A binder for the zinc finger ZPR1-type domain-containing protein from Sulfolobaceae faced a chemically mixed site. Across its strands, helices and loops, nonpolar side chains lay among acidic and basic ones. Covering such a surface means displacing water from polar groups, which then need other partners.

The target sequence: MSEPKLLYEGKHICPVCHKETLVIKEYVYEAPKVGKLELSVWECENCGFRVRDVKPFETLTPIKLEYKIETENDLNTIVYRSAFASLIIPELGVEITAGSAYQGIITTVEGILEIIIDQINECNEKTCKDIFEAKEGKKPFTLIIEDPSGLSFIQSEKVVIKKLDNSTQP

The starting minibinder, 69 residues long: QSKEEIYKEAAFMLKEAKDELKRAKEKSKSEKIPMSDGSTLIIEEPGNELIQALYWLIRKLEELMEALQ

The predicted pose of the binder on its target:
């Protein structure tokens, strides 16, 4: 019987304890009758945070993820933005484009806002009011990920997953 | 009005909305900040309601077209 084949193993910053001890392993497994599956196994060696995800390997089709942040709890949702993906928050007027990125980002929705705050010079509650209100759960917003690789995910049952059409199609 | 006619109208409006979004982003002032992972953070000028409205319109048109299929 086939064994899962390891495609990637690396250490990342853990979204829970903030130490660079999160081990991410990605495997491909050929399951009888189902086809190729991608298995993602995350485990933090410091705090024990774990995620396991399984999806069809053919999800390397371009995807669009849409996730609406409506409550404080939504800020804790885990997000993986692959190195190929753009991330857009229209209500806040921000976008992160892949450019020449080498590696994805694994964090929470709140962590994305913290990354943005950290990049903006002198960003505080007065100069970045909308972003800080969003971080505090006082302003709803929409997180959009456009990923030509299909590797990104948002770990929530309410995420909307659409096919991303990069061609001349609407 | 048939579903096919509504779909075609929505697709036309979607194309126009995407083109207008592209023009609006080209005209807007934005700050571009390179990040350590090679990605780029783009920050639009505060209060750019046109760009926000166009993203909203595009999402609604896409929802409509999906519902008609």
């Amino acid at each position: 019987m086939s064994e899962p084949k390891l495609l990637y193993e690396g250490k990342h910053i853990c979204p829970v304890c903030h130490k660079e001890t999160l081990v991410i392993k990605e495997y491909v497994y050929e399951a009888p009758k189902v086809g190729k599956l991608e298995l993602s196994v995350w485990e933090c060696e410091n705090c024990g945070f774990r995620v396991r995800d399984v999806k069809p390997f053919e999800t390397l089709t371009p995807i669009k993820l849409e996730y609406k942040i409506e409550t404080e709890n939504d800020l804790n949702t885990i997000v993986y933005r692959s190195a190929f993906a753009s991330l857009i928050i229209p209500e806040l007027g921000v976008e992160i484009t892949a450019g020449s990125a080498y590696q994805g980002i694994i964090t929470t929705v709140e962590g994305i806002l913290e990354i943005i705050i950290d990049q903006i010079n002198e960003c505080n509650e007065k100069t970045c009011k909308d972003i800080f209100e969003a971080k505090e759960g006082k302003k709803p917003f929409t997180l959009i990920i456009e990923d030509p690789s299909g590797l990104s995910f948002i770990q929530s049952e309410k995420v909307v997953i659409k096919k991303l059409d990069n061609s001349t199609q609407p | 009005q048939s579903k096919e006619e509504i779909y075609k109208e929505a697709a036309f409006m979607l194309k126009e909305a995407k083109d207008e979004l592209k023009r609006a982003k080209e005209k807007s002032k934005s700050e571009k900040i390179p990040m350590s992972d090679g990605s780029t953070l783009i920050i639009e000028e505060p209060g750019n309601e046109l760009i926000q409205a166009l993203y909203w319109l595009i999402r609604k048109l896409e929802e409509l077209m999906e519902a008609l299929q």

All structures and binding outcomes here were computed, and none came from an assay. Each round mutated the parent, meaning the best design so far.

## Round 1: position 62

Once E to R at position 62 was in the sequence, predicted affinity was lower. This reversed a charge on the binder's second helix, but neither version could be placed reliably on the target, so no contact explained the decline. The starting design remained the parent.

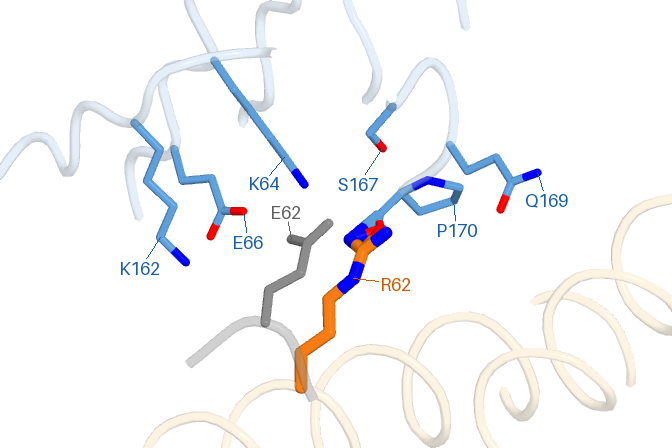
E to R at position 62, with the old side chain gray, the new one orange, and target residues including K64, E66 and K162 blue. These views use one predicted model apiece and draw its polar contacts as dashes; a bond that most other predictions lack is treated as absent in the text.

## Round 2: positions 48 and 59

Next came N to R at position 48 and R to M at position 59. Relative to the parent, modelled affinity was greatly raised, and a well-defined complex emerged.

On the binder's second helix, R48 formed a salt bridge with target D130, hydrogen-bonded to the backbone of target E91 and L92, and rested against L92 and G93, although the target's positive K126 was close. Farther along that helix, M59 lay against target E66 and T142, and its backbone hydrogen-bonded to target K162. Arginine can donate several hydrogen bonds at once, and methionine offers flexible, uncharged packing, so either could have helped. Both were carried forward in the new parent.

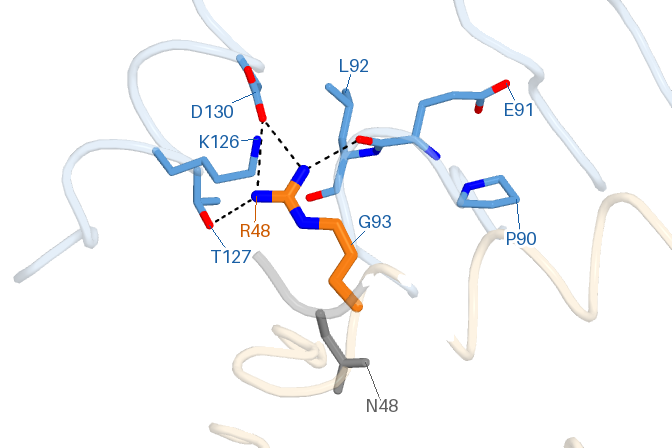
N to R at position 48, with target E91, L92, G93, K126 and D130.

## Round 3: positions 14 and 48

L to R at position 14 with R to K at position 48 likely made a far poorer binder than the parent. Binder K48 kept the salt bridge to target D130 and the packing, but lost arginine's hydrogen bonds to the target backbone. On the first helix, where L14 had no lasting contact, R14 paired with target D165. Binder K15 also reached target T168, while M59 lost its bond to target K162. The new contacts evidently did not compensate, though the blame could not be divided between the mutations. Neither was kept.

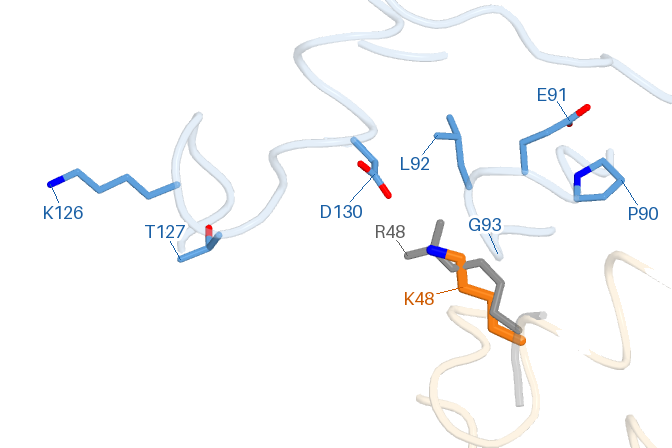
R to K at position 48, with target E91, L92, G93 and D130.

## Round 4: positions 33 and 59

With I to V at position 33 and M to Y at position 59 in place, computed affinity was far lower. No dependable complex remained. I33, on the binder's first strand, had only grazed target Q119, whereas M59 had fitted against target E66 and T142. A rigid ring may have suited that spot poorly, but the shorter valine could also have mattered. The parent stood.

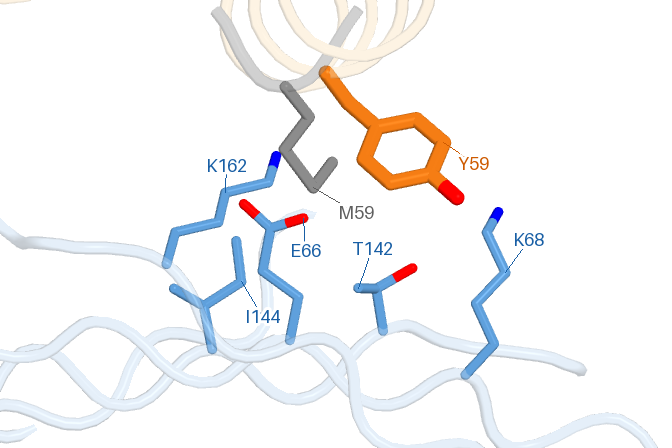
M to Y at position 59, with target E66, T142 and K162.

## Round 5: position 37

This round tried D to G at position 37. Against the parent, predicted affinity was sharply lowered. D37, in a binder loop, had formed a salt bridge with target R81, and the variant had no clear placement. Glycine removed the charge and probably loosened the loop, so aspartate stayed.

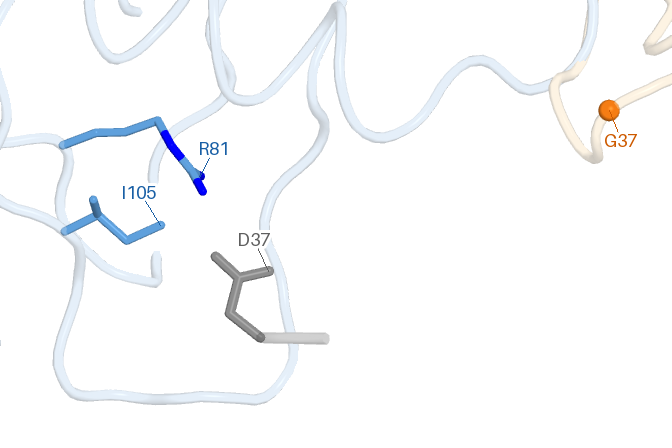
D to G at position 37, overlaid on the parent's pose, with target R81 and I105.

## Round 6: position 31

E to K at position 31 gave a binder predicted to be on par with the parent. Neither side chain, on the first strand, touched the target consistently, which plausibly made the charge reversal tolerable. The backbone bond from binder M59 to target K162 disappeared, suggesting that it contributed little. The mutation was not adopted.

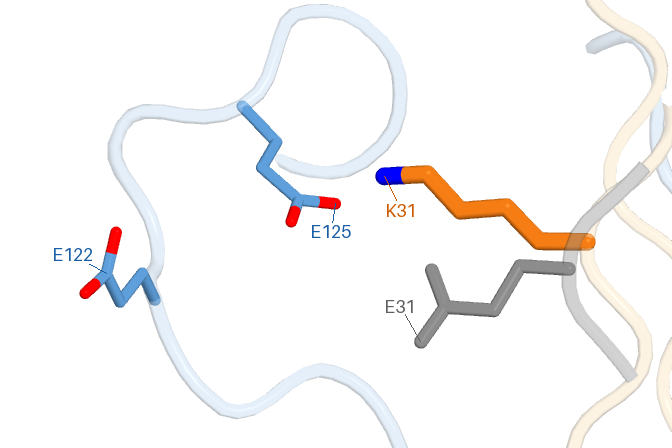
E to K at position 31, with target E122 and E125.

## Round 7: positions 18 and 55

Once K to M at position 18 and Y to A at position 55 were introduced, expected affinity was much lower. The variant found no settled position. K18, on the binder's first helix, had merely brushed target D165, but Y55, on the second, had covered the nonpolar target residues I88, P90 and I144. Losing that ring seemed the likelier cause, though the pair could not establish it. Both mutations were dropped.

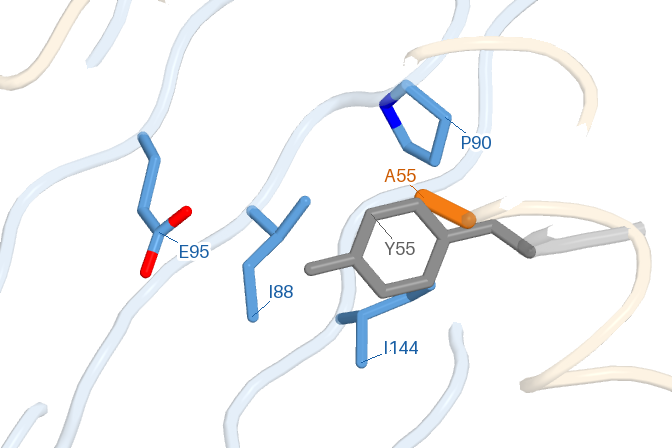
Y to A at position 55, overlaid on the parent's pose, with target I88, P90 and I144.

## Round 8: position 45

The next mutation was E to S at position 45. Relative to the parent, modelled affinity was greatly reduced. E45, in a binder loop, had hydrogen-bonded to target T127. Serine can also form hydrogen bonds, but it held no stable contact, presumably being too short. A new contact between binder K22 and target P170 did not make up the difference, and glutamate stayed.

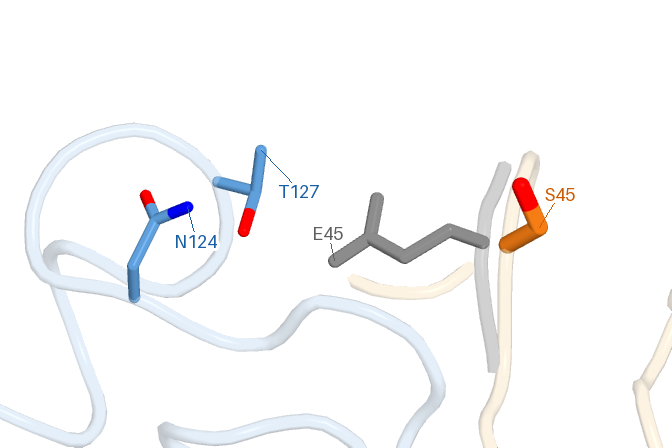
E to S at position 45, with target N124 and T127.

## Round 9: positions 33 and 41

I to L at position 33 with L to Y at position 41 likely produced a much weaker binder. The complex became uncertain. Binder I33 had lightly touched target Q119, and L41, on the second strand, had nestled against target I116 and Q119. Tyrosine may have been too bulky there, although its effect was not isolated. The parent was retained.

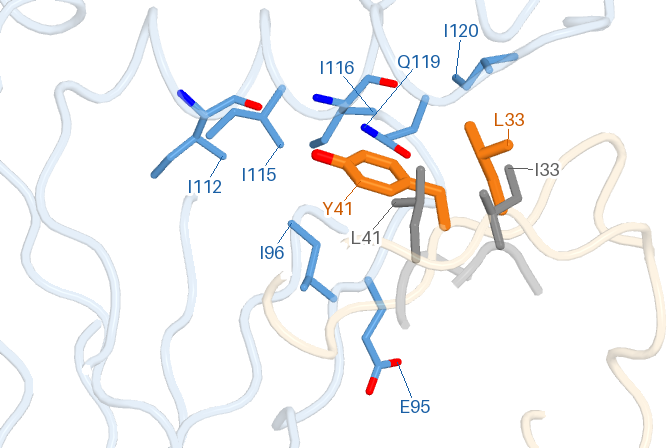
L to Y at position 41 and I to L at position 33, overlaid on the parent's pose, with target I116, Q119 and I120.

## Round 10: position 14

With L to N at position 14 in the sequence, predicted affinity was far lower. Neither residue made a persistent target contact. Binder R48 no longer sat near target K126, and M59 lost its bond to target K162, but these shifts hardly explained the drop. Leucine, which was kept, may have supported the binder's own fold through nonpolar packing.

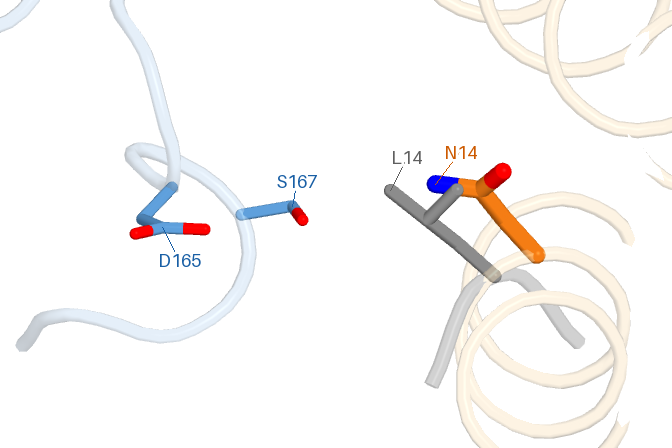
L to N at position 14, with target D165 and S167.

## Round 11: positions 41 and 59

This round combined L to F at position 41 with M to A at position 59. Computed affinity fell far below the parent's, and no reliable arrangement was found. Phenylalanine put a ring where leucine had met target I116 and Q119, while alanine removed most of the side chain that had met target E66 and T142. Crowding, lost packing or both could have been responsible. Neither mutation was kept.

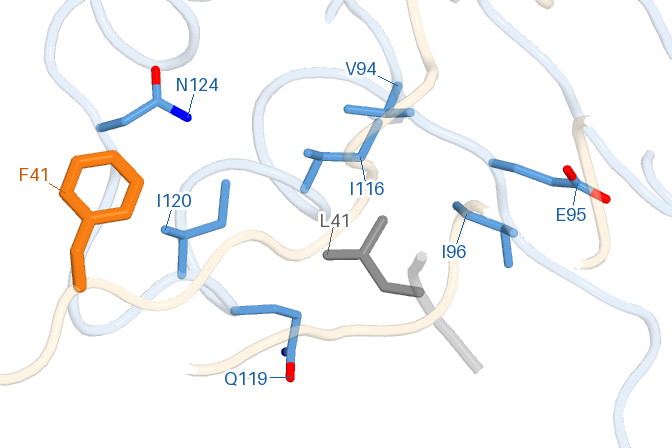
L to F at position 41, overlaid on the parent's pose, with target I116, Q119 and I120.

## Round 12: positions 45 and 56

E to L at position 45 with W to E at position 56 was predicted to give a far poorer binder. Its placement was unresolved. Leucine's side chain could not replace the hydrogen bond from binder E45 to target T127. W56, on the second helix, had no regular target partner, but exchanging a large aromatic group for a charge might have disturbed the binder's fold. The pair was discarded.

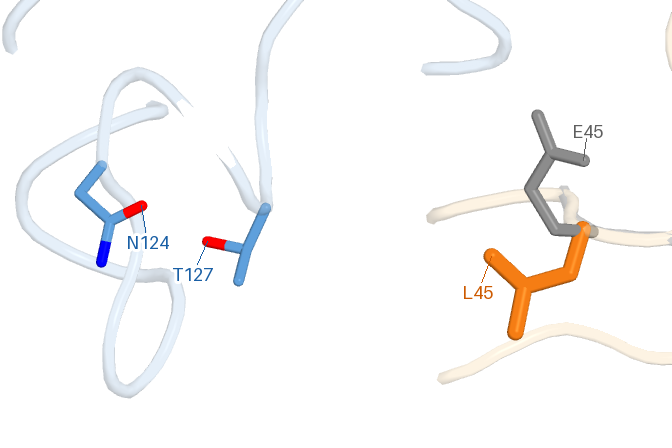
E to L at position 45, with target N124 and T127.

## Round 13: position 42

Once I to Y at position 42 was made, modelled affinity was lower. On the binder's second strand, both residues paired backbone to backbone with target E95 and leaned on target T97. Only the bond from binder M59 to target K162 was lost, as in round 6, so contacts left the result unexplained. Isoleucine's branched shape may simply have fitted better, and it stayed.

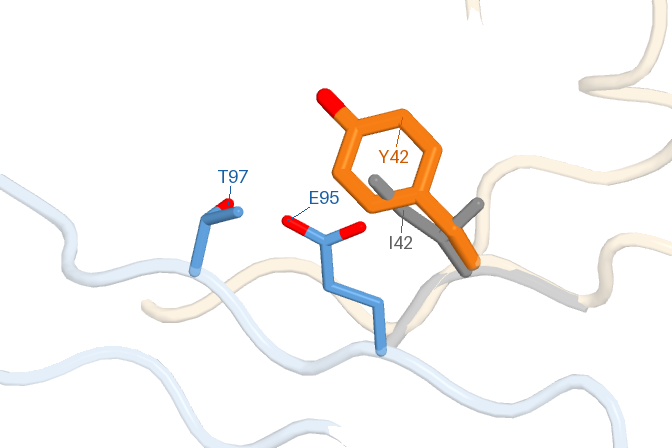
I to Y at position 42, with target E95 and T97.

## Round 14: position 25

Next was K to I at position 25. Compared with the parent, expected affinity was steeply lowered. K25 had reached from the binder's first helix to form a salt bridge with target E95, whereas isoleucine made no sustained contact. Binder R48 also lost its hydrogen bond to the backbone of target L92. The charge pair appeared valuable, and lysine was retained.

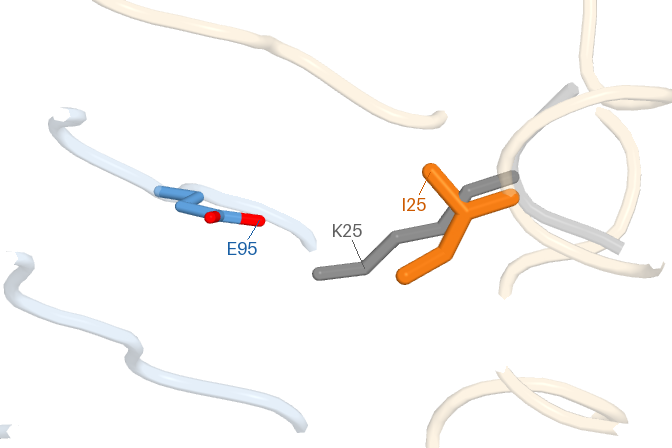
K to I at position 25, with target E95.

## Round 15: position 55

Y to T at position 55 likely left a much poorer binder than the parent. No well-defined complex survived. Threonine was probably too small to cover target I88, P90 and I144, and it is also less suited to a helix. This single mutation showed that replacing Y55 could suffice for a large predicted loss. Tyrosine stayed.

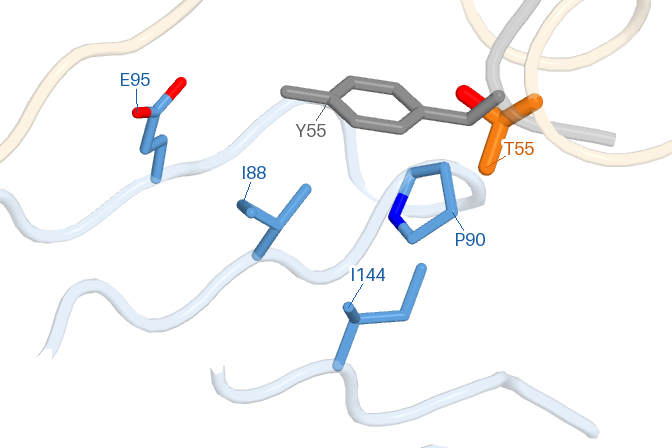
Y to T at position 55, with target I88, P90 and I144.

## Round 16: positions 52 and 55

With Q to A at position 52 and Y to S at position 55, computed affinity was far lower. The binder could not be positioned with confidence. Q52, a helical turn from Y55, had lain against target P90 and E91. A small residue at position 55 again accompanied a large loss, leaving alanine's share unknown. The parent was unchanged.

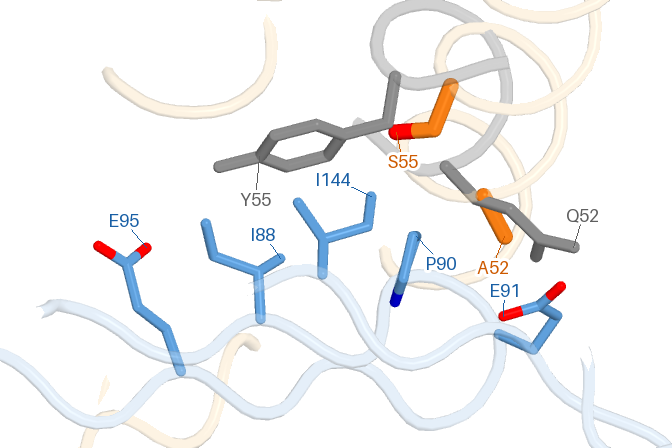
Y to S at position 55 and Q to A at position 52, with target I88, P90, E91 and I144.

## Round 17: position 48

This round tested R to Q at position 48. Relative to the parent, predicted affinity was greatly lowered. Shorter and neutral, glutamine kept none of arginine's contacts, including the salt bridge with target D130. Binder I33 gained packing against target I120, and binder E44 no longer lay close to the like charge of target E95, but neither change rescued the design. Arginine itself appeared important and was kept.

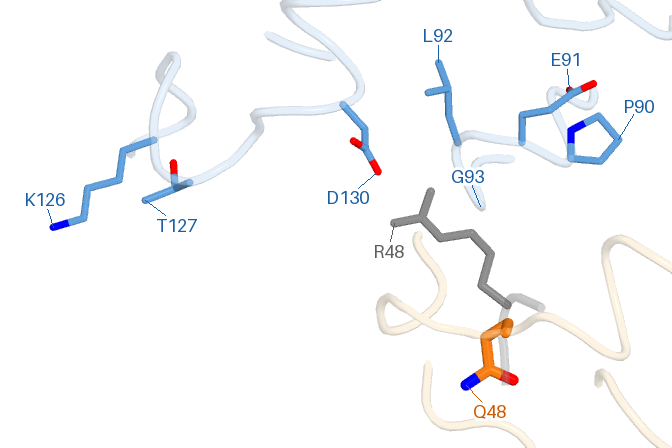
R to Q at position 48, with target E91, L92, G93 and D130.

## Round 18: position 52

Q to R at position 52 was expected to make a far weaker binder. Arginine still touched target P90 and E91, but brought a positive charge near target K139, so repulsion was a plausible cause. Elsewhere, binder K18 met target T168 and M59 lost its bond to target K162. Glutamine remained.

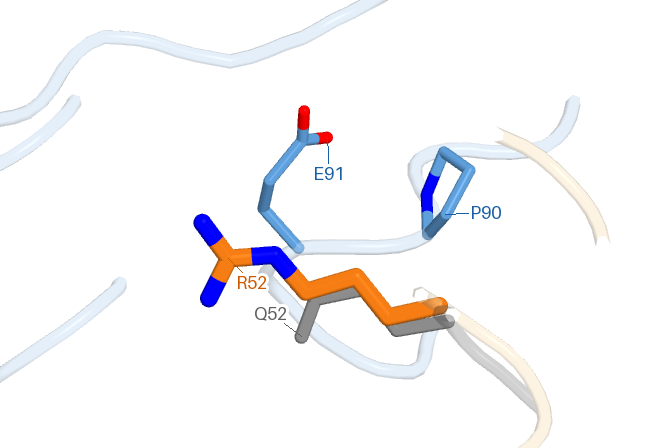
Q to R at position 52, with target P90 and E91.

## Round 19: position 44

Once E to Y at position 44 was in the sequence, predicted affinity was higher. E44, on the binder's second strand, had shared a backbone hydrogen bond with target G93 while holding its negative charge near target E95. Tyrosine preserved that bond, packed against G93 and hydrogen-bonded to E95. It apparently turned a repulsion into an attraction, and it was carried forward.

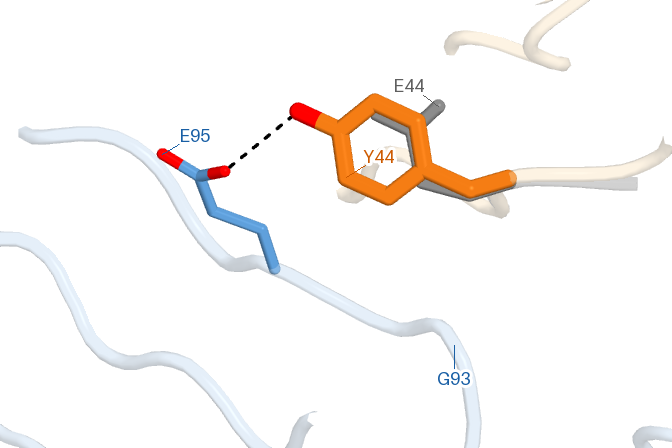
E to Y at position 44, with target G93 and E95.

## The resulting design

The best design combined N to R at position 48, R to M at position 59 and E to Y at position 44. It was predicted to bind far better than the start, with a confidently modelled interface.

Its sequence: QSKEEIYKEAAFMLKEAKDELKRAKEKSKSEKIPMSDGSTLIIYEPGRELIQALYWLIMKLEELMEALQ

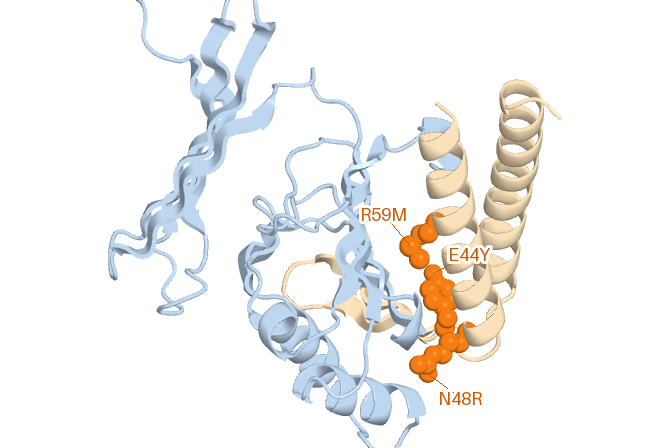
The whole final complex, with the target pale blue, the binder pale orange and the side chains that differ from the start as orange spheres.

The predictions favored a binder strand paired with the target's backbone, joining binder T40, I42 and Y44 to target T97, E95 and G93. Position 44 did better with a neutral aromatic hydrogen-bond donor than with an acid, and position 42 with isoleucine than with tyrosine. Alongside, binder L41 and I43 supplied aliphatic packing against target I116 and I120, respectively.

On the second helix, the predictions favored arginine at position 48 facing target D130, neutral glutamine at 52, and a large aromatic side chain at 55 over the nonpolar patch. Methionine at 59 belonged to the best design but was never tested alone. Around these, binder K25, D37 and E45 met target E95, R81 and T127. Binder E62 formed salt bridges with target K64 and K162, which may explain why arginine there fared worse.

Changes to avoid, by these predictions, were shrinking Y55, removing those polar partners, placing like charges together, and making L14 polar even though it lacked a target contact. Aromatic rings at position 41 also looked unfavorable, although they were tried only alongside other mutations.